# Side-chain replacements in a minibinder for a phage tail assembly chaperone

The target is a tail assembly chaperone from an uncultured Caudovirales phage, possibly one domain of the full protein.

Target sequence: MEFDLPGIDVKTLADTGVWMTVKQFDSDEPLLDKKGKPVRLKLLGPDSDVYRDFARAQIRKRLTNDAAGTTQAVPDFDDIDRETNILFAKLTVAWEGINSTDGKPVPYTQEDALKLFAAFPVLREQLDRFVNERANFLKASSKS

Starting binder, 75 residues: GLEEVIEALRERGREMAHEPVAFALSLAYSAERVFDRFGDEAIEAFEELAEEARREGLLGNNIMLEEVVEQYRAR

Predicted complex (target, then binder):
Amino acid sequence: MEFDLPGIDVKTLADTGVWMTVKQFDSDEPLLDKKGKPVRLKLLGPDSDVYRDFARAQIRKRLTNDAAGTTQAVPDFDDIDRETNILFAKLTVAWEGINSTDGKPVPYTQEDALKLFAAFPVLREQLDRFVNERANFLKASSKS
Amino acid sequence: GLEEVIEALRERGREMAHEPVAFALSLAYSAERVFDRFGDEAIEAFEELAEEARREGLLGNNIMLEEVVEQYRAR
């Protein structure tokens, strides 16, 4: 039996993905590629199985690799940046408008997503805010 | 001590105001590192900090922290 309560369903779209349009720096204007097409990433949400599996795997890994006596209580920024990029690469499932320097589309892969986020902090910050907002993954009610 | 960790995390949240998911990871990994040392007092303090952070818009959910708490209590 399946239940249908779309007004509180933040999981269905989190598991299937929602397109985020990348914005220009400090602007609400879409980032466009050289051909005038919007740059977009399809992202899984925080209620997704992928997000929860990442949390579970990272916590289990830490608990079995105990070096607690020498480890800072609050992780270094570089370590968090690296882990966050790994999570976001796992949450990204497609993209459009990502081109190479010679103008050809780069096909989506998780490996290239990781490189993209490492190279473009502004993109990573937009992705972070988008994924953080559970309402972005709320299943729409029937239109009025 | 525990209070010093909590205050460091408050500062981290302000420094990471543009990166709430990254901040959620900072909270969870800090909890993972300290719960064995301080026990239930640390759990209460981290949950209170997370609630505070959510009210301030620095954190959108507690999914990462809840997983740490769940795994700590299952031991």
């Amino acid at each position: 039996m399946e239940f249908d309560l779309p007004g509180i369903d933040v999981k269905t779209l989190a598991d299937t993905g929602v397109w985020m349009t990348v914005k220009q720096f400090d602007s609400d204007e879409p980032l466009l590629d050289k051909k005038g097409k919007p740059v977009r990433l399809k992202l899984l949400g925080p209620d997704s199985d992928v997000y929860r599996d990442f949390a579970r795997a990272q916590i289990r890994k830490r608990l079995t690799n105990d070096a607690a006596g020498t480890t800072q209580a609050v992780p270094d920024f570089d370590d968090i940046d690296r882990e966050t990029n790994i999570l976001f690469a796992k949450l990204t499932v497609a993209w459009e408008g990502i081109n190479s320097t010679d103008g050809k589309p780069v096909p989506y892969t998780q490996e290239d997503a990781l490189k993209l986020f490492a190279a473009f902090p502004v993109l990573r910050e937009q992705l972070d805010r988008f994924v953080n907002e559970r309402a972005n993954f709320l299943k729409a009610s029937s239109k009025s | 001590g525990l209070e010093e960790v909590i205050e460091a995390l408050r500062e981290r949240g302000r420094e990471m105001a543009h990166e709430p998911v990254a901040f959620a990871l900072s909270l969870a990994y800090s909890a993972e590192r300290v719960f064995d040392r301080f026990g239930d007092e640390a759990i209460e303090a981290f949950e209170e900090l997370a609630e505070e952070a959510r009210r301030e818009g620095l954190l959108g959910n507690n999914i990462m922290l809840e997983e740490v708490v769940e795994q700590y209590r299952a031991r």

No binder here has been made or assayed; all structures and binding effects are computed.

The binder's helix 1 lies along the target loop around Ala73 and Pro75 and reaches target Phe77. Helix 2 runs from target Asp128 and Asn132, past Thr84 and Glu83, back to that loop. Helix 4 rests on the target helix carrying Tyr51, Ala55 and Ile59. Each variant is compared with the baseline, the best design so far.

## 1. Positions 25 and 30

Tyrosine goes in place of both Leu25, which packs against target Glu83 and Thr84, and Ser30, which hydrogen-bonds to the backbone of target Ala73.

The variant ranks far lower. Tyr25 hydrogen-bonds to target Gln58 and Tyr30 meets target Pro75 and Phe77, but the serine's bond is gone, and binder Val5, Leu9 and Arg12 lose contacts with the target loop. The added bulk may push that loop away from helix 1.

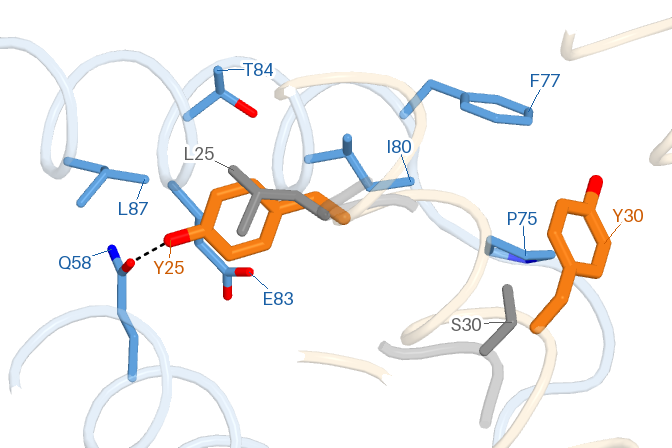
Tyrosines at 25 and 30 near target Gln58, Pro75 and Glu83, with old side chains gray, new ones orange and target residues blue. Only one of the repeated predictions is pictured each time, with dashes for its possible hydrogen bonds; a bond that most other predictions lack is treated as absent in the text.

## 2. Positions 21 and 63

Phenylalanine in place of Val21 comes with threonine in place of Ile63. Val21 nestles among target Tyr51, Phe88, Asp128 and Asn132; Ile63 touches target Pro46 and Tyr51.

Predicted binding diminishes sharply, and no reliable complex emerges. The ring may overfill valine's pocket, or threonine may offer too little nonpolar surface.

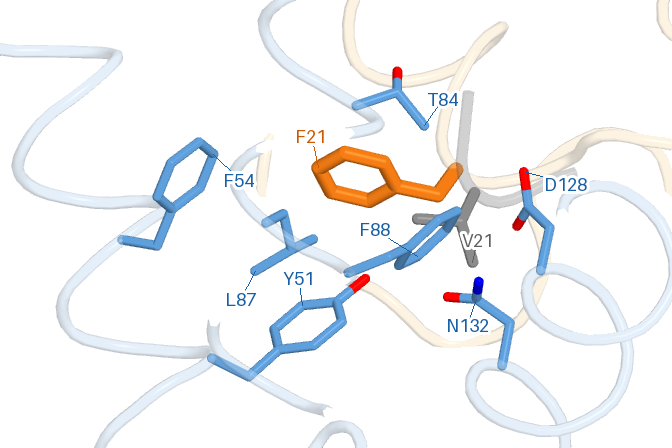
Phenylalanine in place of Val21, beside target Tyr51, Phe88 and Asp128.

## 3. Positions 30 and 33

This variant has methionine in place of Ser30 and leucine in place of Arg33. Both originals hydrogen-bond to the target loop's backbone, at Ala73 and Gln72 respectively.

It ranks much lower. Met30 rests on target Pro75, Leu33 only grazes the loop, and helix 1 loses the same contacts as in variant 1. Both variants remove Ser30, suggesting that its small hydroxyl side chain helps position the loop.

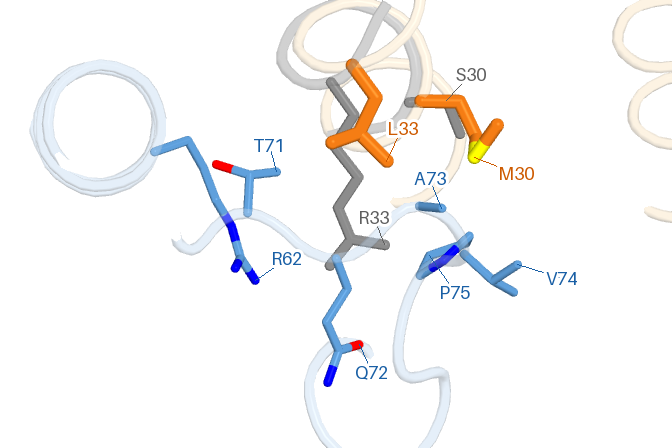
Met30 and Leu33 by the target loop from Thr71 to Pro75.

## 4. Positions 9, 20 and 33

Glutamate goes in place of Leu9, valine in place of Pro20, and lysine in place of Arg33. The originals touch target Val74, target Asp128 and Asn132, and the loop around target Gln72, respectively.

The set is predicted to diminish binding greatly, leaving the binder's placement uncertain. A charge at a nonpolar contact is one plausible cause among several.

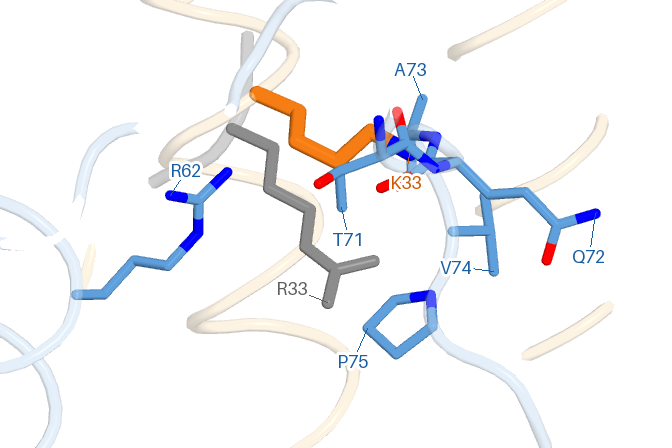
Lysine in place of Arg33, laid onto the baseline pose near target Arg62 and Gln72.

## 5. Positions 20 and 32

Here isoleucine is in place of Pro20, which meets target Asp128 and Asn132, and aspartate is in place of Glu32, which leans on target Arg62.

The pair ranks far lower and yields no dependable pose. Proline suits the first turn of a helix, so losing it may unsettle helix 2, though the aspartate could also contribute.

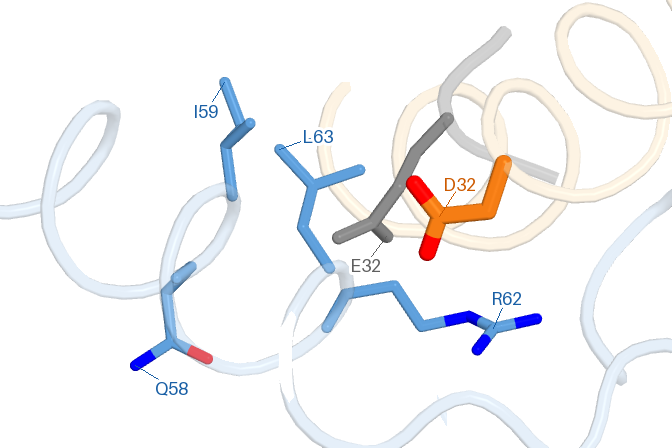
Aspartate in place of Glu32, laid onto the baseline pose near target Ile59 and Arg62.

## 6. Positions 18, 19 and 63

The replacements are arginine in place of His18, aspartate in place of Glu19 and valine in place of Ile63. His18 skims target Glu125 and Arg129, Glu19 forms a salt bridge with target Arg124, and Ile63 touches target Tyr51.

A large drop in binding is predicted, with no trustworthy docking. The shorter aspartate might miss Arg124 while staying close to the target's acidic residues.

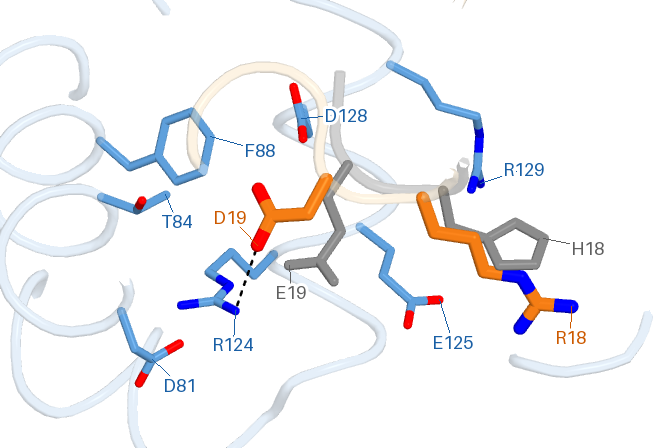
Arg18 and Asp19 near target Arg124, Glu125 and Arg129.

## 7. Positions 12, 15 and 71

Proline goes in place of Arg12, phenylalanine in place of Glu15, and lysine in place of Gln71. Arg12 and Glu15 lie against target Phe77, with Arg12 also bonding to the backbone of target Pro75; Gln71 touches target Ile59.

This variant ranks far lower, its position unresolved. Proline probably disrupts helix 1, and it cannot supply arginine's hydrogen bond.

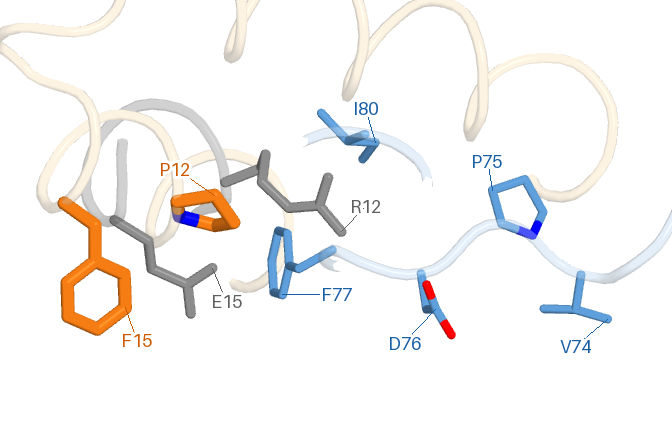
Pro12 and Phe15 near target Pro75 and Phe77.

## 8. Positions 22 and 75

Valine in place of Ala22 is paired with phenylalanine in place of Arg75. Ala22 sits against target Thr84, its backbone bonded to target Asp128, while Arg75 just brushes target Leu63.

Modelled binding diminishes steeply, and no clear pose forms. Since Arg75 is peripheral, crowding at position 22 seems the likelier cause.

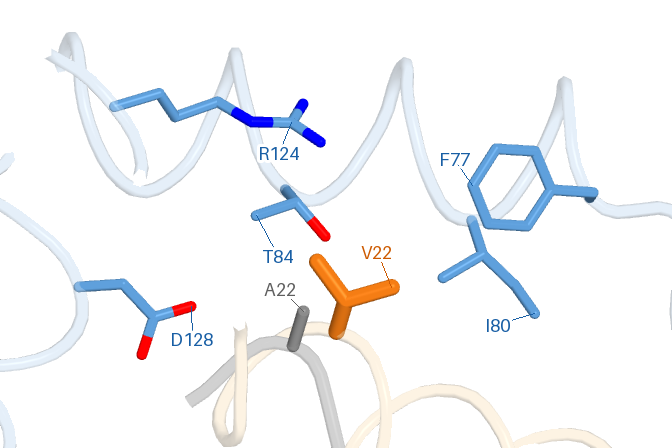
Valine in place of Ala22, near target Thr84 and Asp128.

## 9. Positions 9, 16 and 68

Valine goes in place of Leu9, and tryptophan in place of both Met16 and Val68. The originals contact target Val74, Phe77 and Ile59, respectively.

The result ranks much lower and lacks a credible bound structure. The large rings may not fit, but there are no contacts to confirm this.

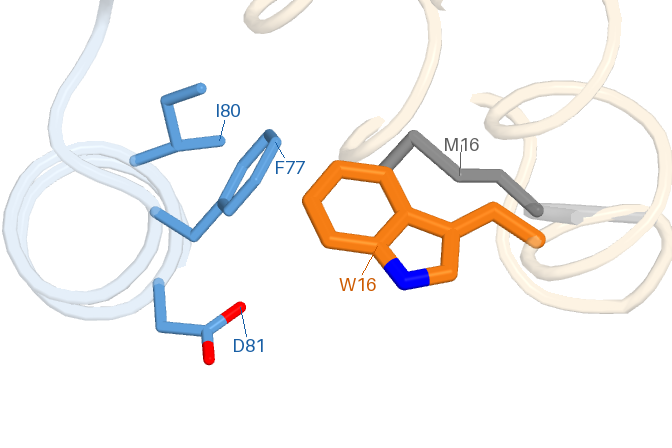
Tryptophan in place of Met16, near target Phe77 and Ile80.

## 10. Positions 8, 18 and 64

This variant carries glutamate in place of Ala8, asparagine in place of His18 and phenylalanine in place of Met64. Ala8 and His18 make only glancing contact, near target Val74 and Glu125; Met64 packs against target Tyr51, Phe54 and Ala55.

The set is predicted to boost binding and becomes the baseline. Glu8 reaches target Val74, while Asn18 touches target Glu125 and hydrogen-bonds to Arg129. Phe64 keeps methionine's partners, and a rigid ring plausibly suits that aromatic patch. The individual contributions cannot be separated.

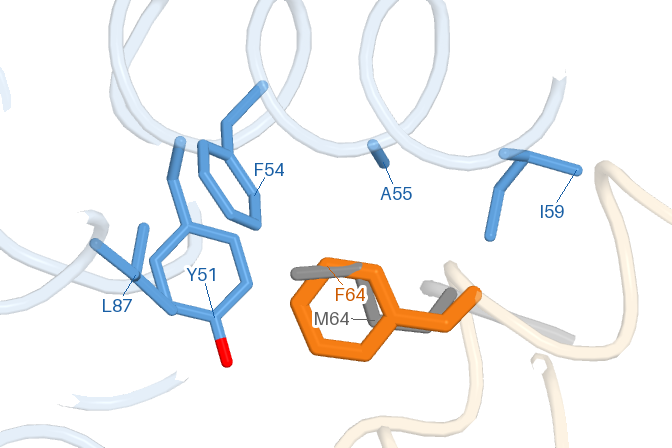
Phenylalanine in place of Met64, beside target Tyr51, Phe54 and Ala55.

## 11. Positions 5, 60 and 67

Isoleucine goes in place of Val5, valine in place of Gly60, and serine in place of Glu67. Val5 touches target Ala73, Gly60 grazes target Asn132, and Glu67 lies along target Arg56 and Ile59.

The variant ranks lower. Ile5 keeps Ala73, Val60 packs against Asn132, and Ser67 bonds to the backbone of target Ala55. Removing an acid beside Arg56, or a flexible loop glycine, may outweigh the new contacts.

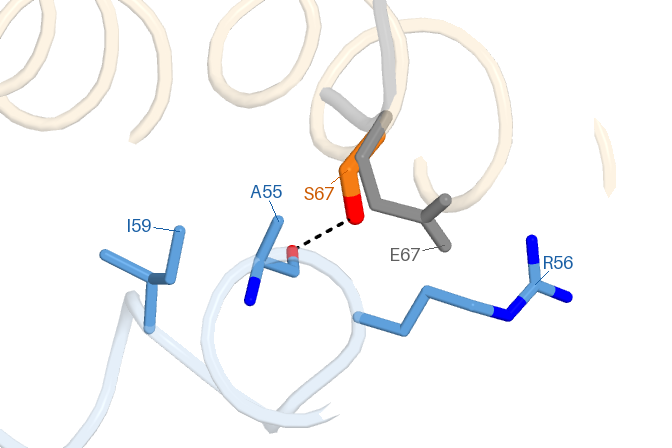
Serine in place of Glu67, near target Ala55, Arg56 and Ile59.

## 12. Positions 18 and 22

Leucine in place of Asn18 accompanies tyrosine in place of Ala22. Asn18 hydrogen-bonds to target Arg129, and Ala22 abuts target Thr84.

Binding is predicted to diminish greatly, with no settled pose. Leucine cannot make asparagine's bond, and tyrosine probably needs more room than position 22 offers.

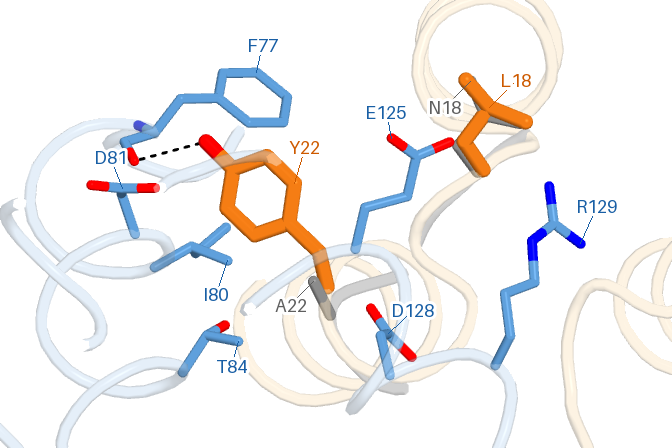
Leu18 and Tyr22 near target Thr84, Glu125 and Arg129.

## 13. Positions 32 and 75

Valine goes in place of Glu32, now only brushing target Ile59, Lys61 and Arg62, and glutamine in place of Arg75, which has no steady partner.

This pair ranks higher and joins the baseline. Val32 packs against target Arg62 and Leu63, which Gln75 also grazes. Binder Arg33 gains a salt bridge to target Asp66, and binder Gln71 bonds to the backbone of target Arg56 and Arg60. A nonpolar residue at 32 may let this helix sit closer, and dropping Arg75 may ease repulsion from its arginines.

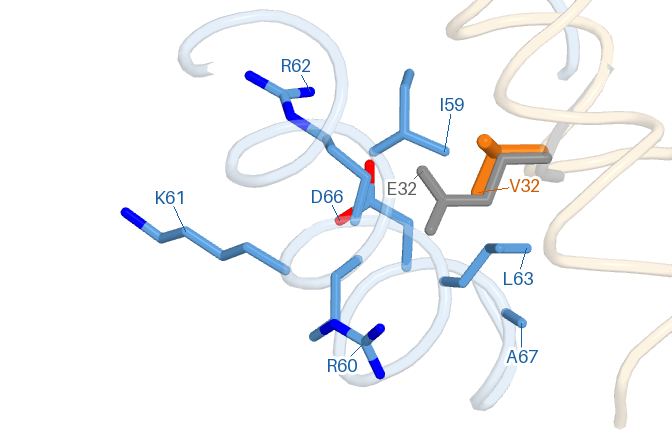
Valine in place of Glu32, near target Arg62, Leu63 and Asp66.

## 14. Positions 22, 33 and 71

Glutamine goes in place of Ala22, methionine in place of Arg33, and asparagine in place of Gln71. Ala22 touches target Thr84, Arg33 bridges to target Asp66 and Asp79, and Gln71 bonds to the target backbone at Arg56 and Arg60.

Predicted binding diminishes. Gln22 adds hydrogen bonds to target Asp81 and Arg124, but Met33 forms no salt bridges and Asn71 retains only target Leu63. The polar losses apparently outweigh the gains.

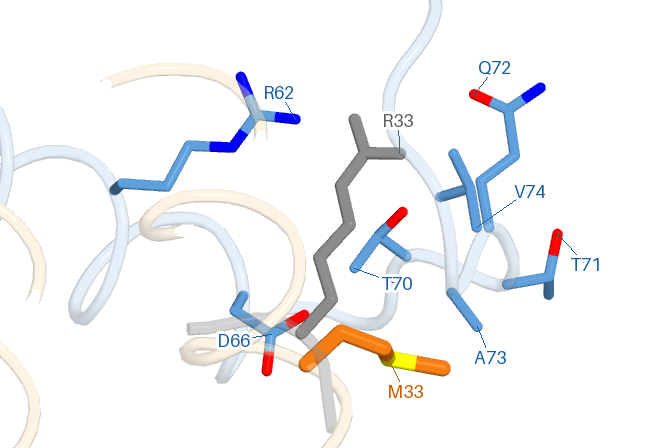
Methionine in place of Arg33, near target Asp66, Thr70 and Ala73.

## 15. Positions 16, 28 and 64

The variant has isoleucine in place of Met16, methionine in place of Ala28 and histidine in place of Phe64. Met16 contacts target Phe77, Ala28 scarcely reaches target Ile59, and Phe64 covers target Tyr51, Phe54 and Ala55.

It ranks far lower. Ile16 keeps Phe77 and Met28 reaches Ala55 and Ile59, but His64 holds only Tyr51, and binder Tyr29 loses its bond to target Glu83. Histidine may be too polar here, and Met28 may displace its neighbor.

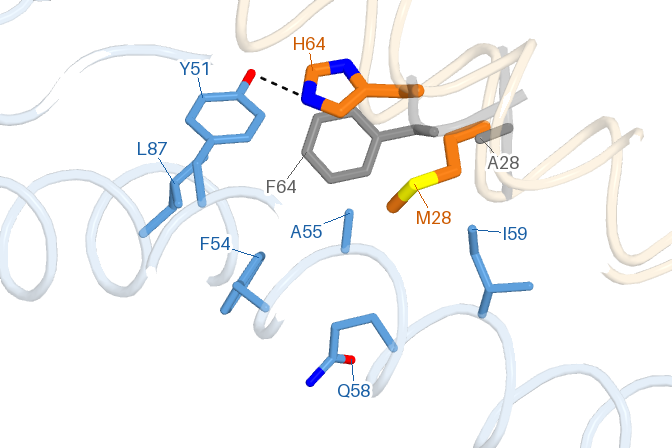
Met28 and His64 near target Tyr51, Ala55 and Ile59.

## 16. Positions 5 and 68

Isoleucine in place of Val5, at target Ala73, is combined with serine in place of Val68, at target Ile59.

Predicted binding is essentially unchanged, and the baseline stays. Both new residues keep their partners, and binder Val32 also reaches Ile59. These positions seem to tolerate modest changes.

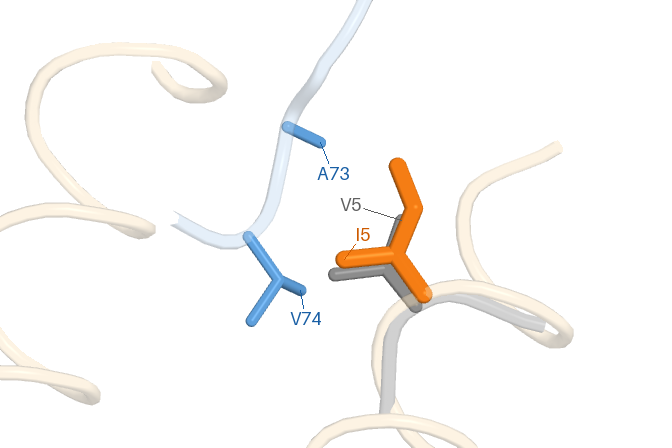
Isoleucine in place of Val5, near target Ala73 and Val74.

## 17. Positions 5, 33 and 64

Isoleucine again goes in place of Val5, with asparagine in place of Arg33 and valine in place of Phe64. The originals engage target Ala73, target Asp66 and Asp79, and the patch around target Phe54, respectively.

The combination ranks lower. Ile5 keeps its contact, Asn33 hardly reaches the target loop, and Val64 loses Phe54. Since Ile5 is tolerated in variant 16, the shortened side chains are the likelier cause.

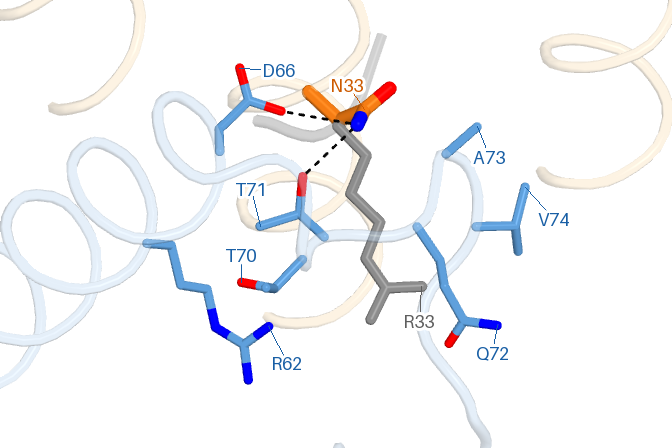
Asparagine in place of Arg33, near target Asp66 and Gln72.

## 18. Positions 22, 29 and 71

Isoleucine goes in place of Ala22, beside target Thr84, and glutamate in place of both Tyr29 and Gln71. Tyr29 spans target Ile59, Arg62 and Pro75 and hydrogen-bonds to Glu83; Gln71 bonds to the backbone of target Arg56 and Arg60.

These replacements are predicted to diminish binding substantially. Glu29 and Glu71 form salt bridges with target Arg62 and Arg60, but the earlier side-chain hydrogen bonds vanish. Ile22 reaches target Phe77, while binder Pro20 leaves target Asp128. New charge pairs seem a poor trade for the original fit.

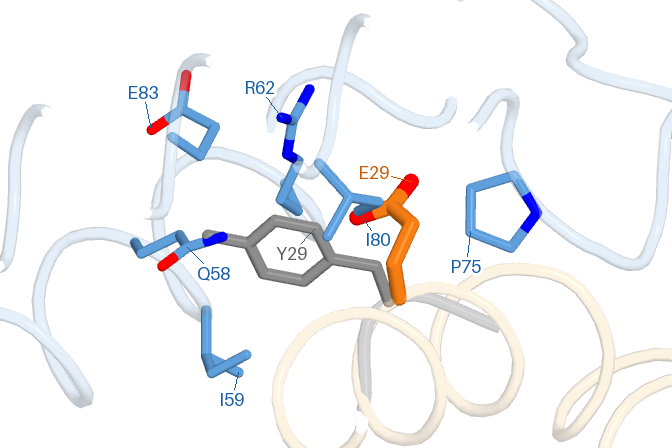
Glutamate in place of Tyr29, near target Arg62, Pro75 and Glu83.

## 19. Positions 12, 16 and 28

Tyrosine goes in place of Arg12, glutamine in place of Met16, and phenylalanine in place of Ala28. Arg12 and Met16 flank target Phe77, Arg12 bonds to the backbone of target Pro75, and Ala28 skims target Ile59.

The variant ranks much lower. Tyr12 keeps Phe77 without the hydrogen bond, and Gln16 finds no stable partner. Phe28 meets target Gln58 and Ile59, while binder Tyr29 loses Ile59, as in variant 15, again suggesting crowding.

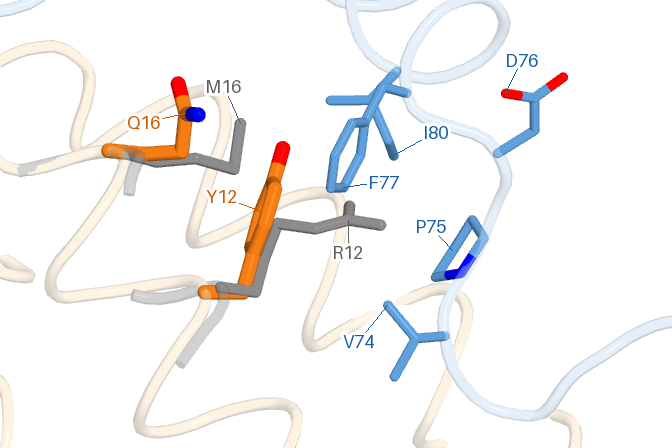
Tyr12 and Gln16 near target Pro75 and Phe77.

## The final design and what the target favors

Variant 13 is the best overall, carrying Glu8, Asn18, Val32, Phe64 and Gln75. It ranks higher than the start, and its interface is predicted with confidence.

Final sequence: GLEEVIEELRERGREMANEPVAFALSLAYSAVRVFDRFGDEAIEAFEELAEEARREGLLGNNIFLEEVVEQYRAQ

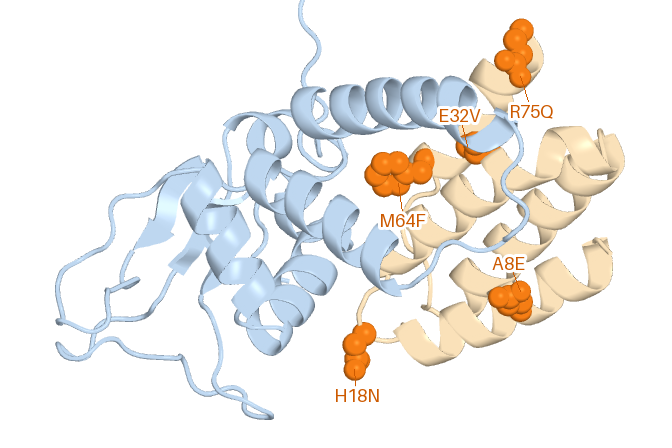
The final complex, with the target pale blue, the binder pale orange and side chains that differ from the start as orange spheres.

Every variant combines replacements, so preferences at single positions are inferences. Along the target loop, the predictions favor binder Ser30 and Arg12 for backbone hydrogen bonds, with nonpolar Leu9 and Met16 against target Val74 and Phe77. They also favor Arg33, long and charged enough to reach target Asp66 and Asp79.

Near target Asp128, they favor compact binder residues, Pro20, Val21 and Ala22, preceded by polar Asn18 and Glu19 for target Arg129 and Arg124. Binder Leu25 and Tyr29 cover target Glu83, with the tyrosine supplying a hydrogen bond. Along the helix from target Tyr51 to Leu63, the preferred binder residues are aromatic Phe64, nonpolar Ile63 and Val32, acidic Glu67 and hydrogen-bonding Gln71. Binder positions 5 and 68 appear more forgiving.

The predictions argue against bulk at binder positions 21, 22, 28 and 30, proline within helix 1, a small or polar residue at 64, and giving up existing backbone hydrogen bonds for new contacts.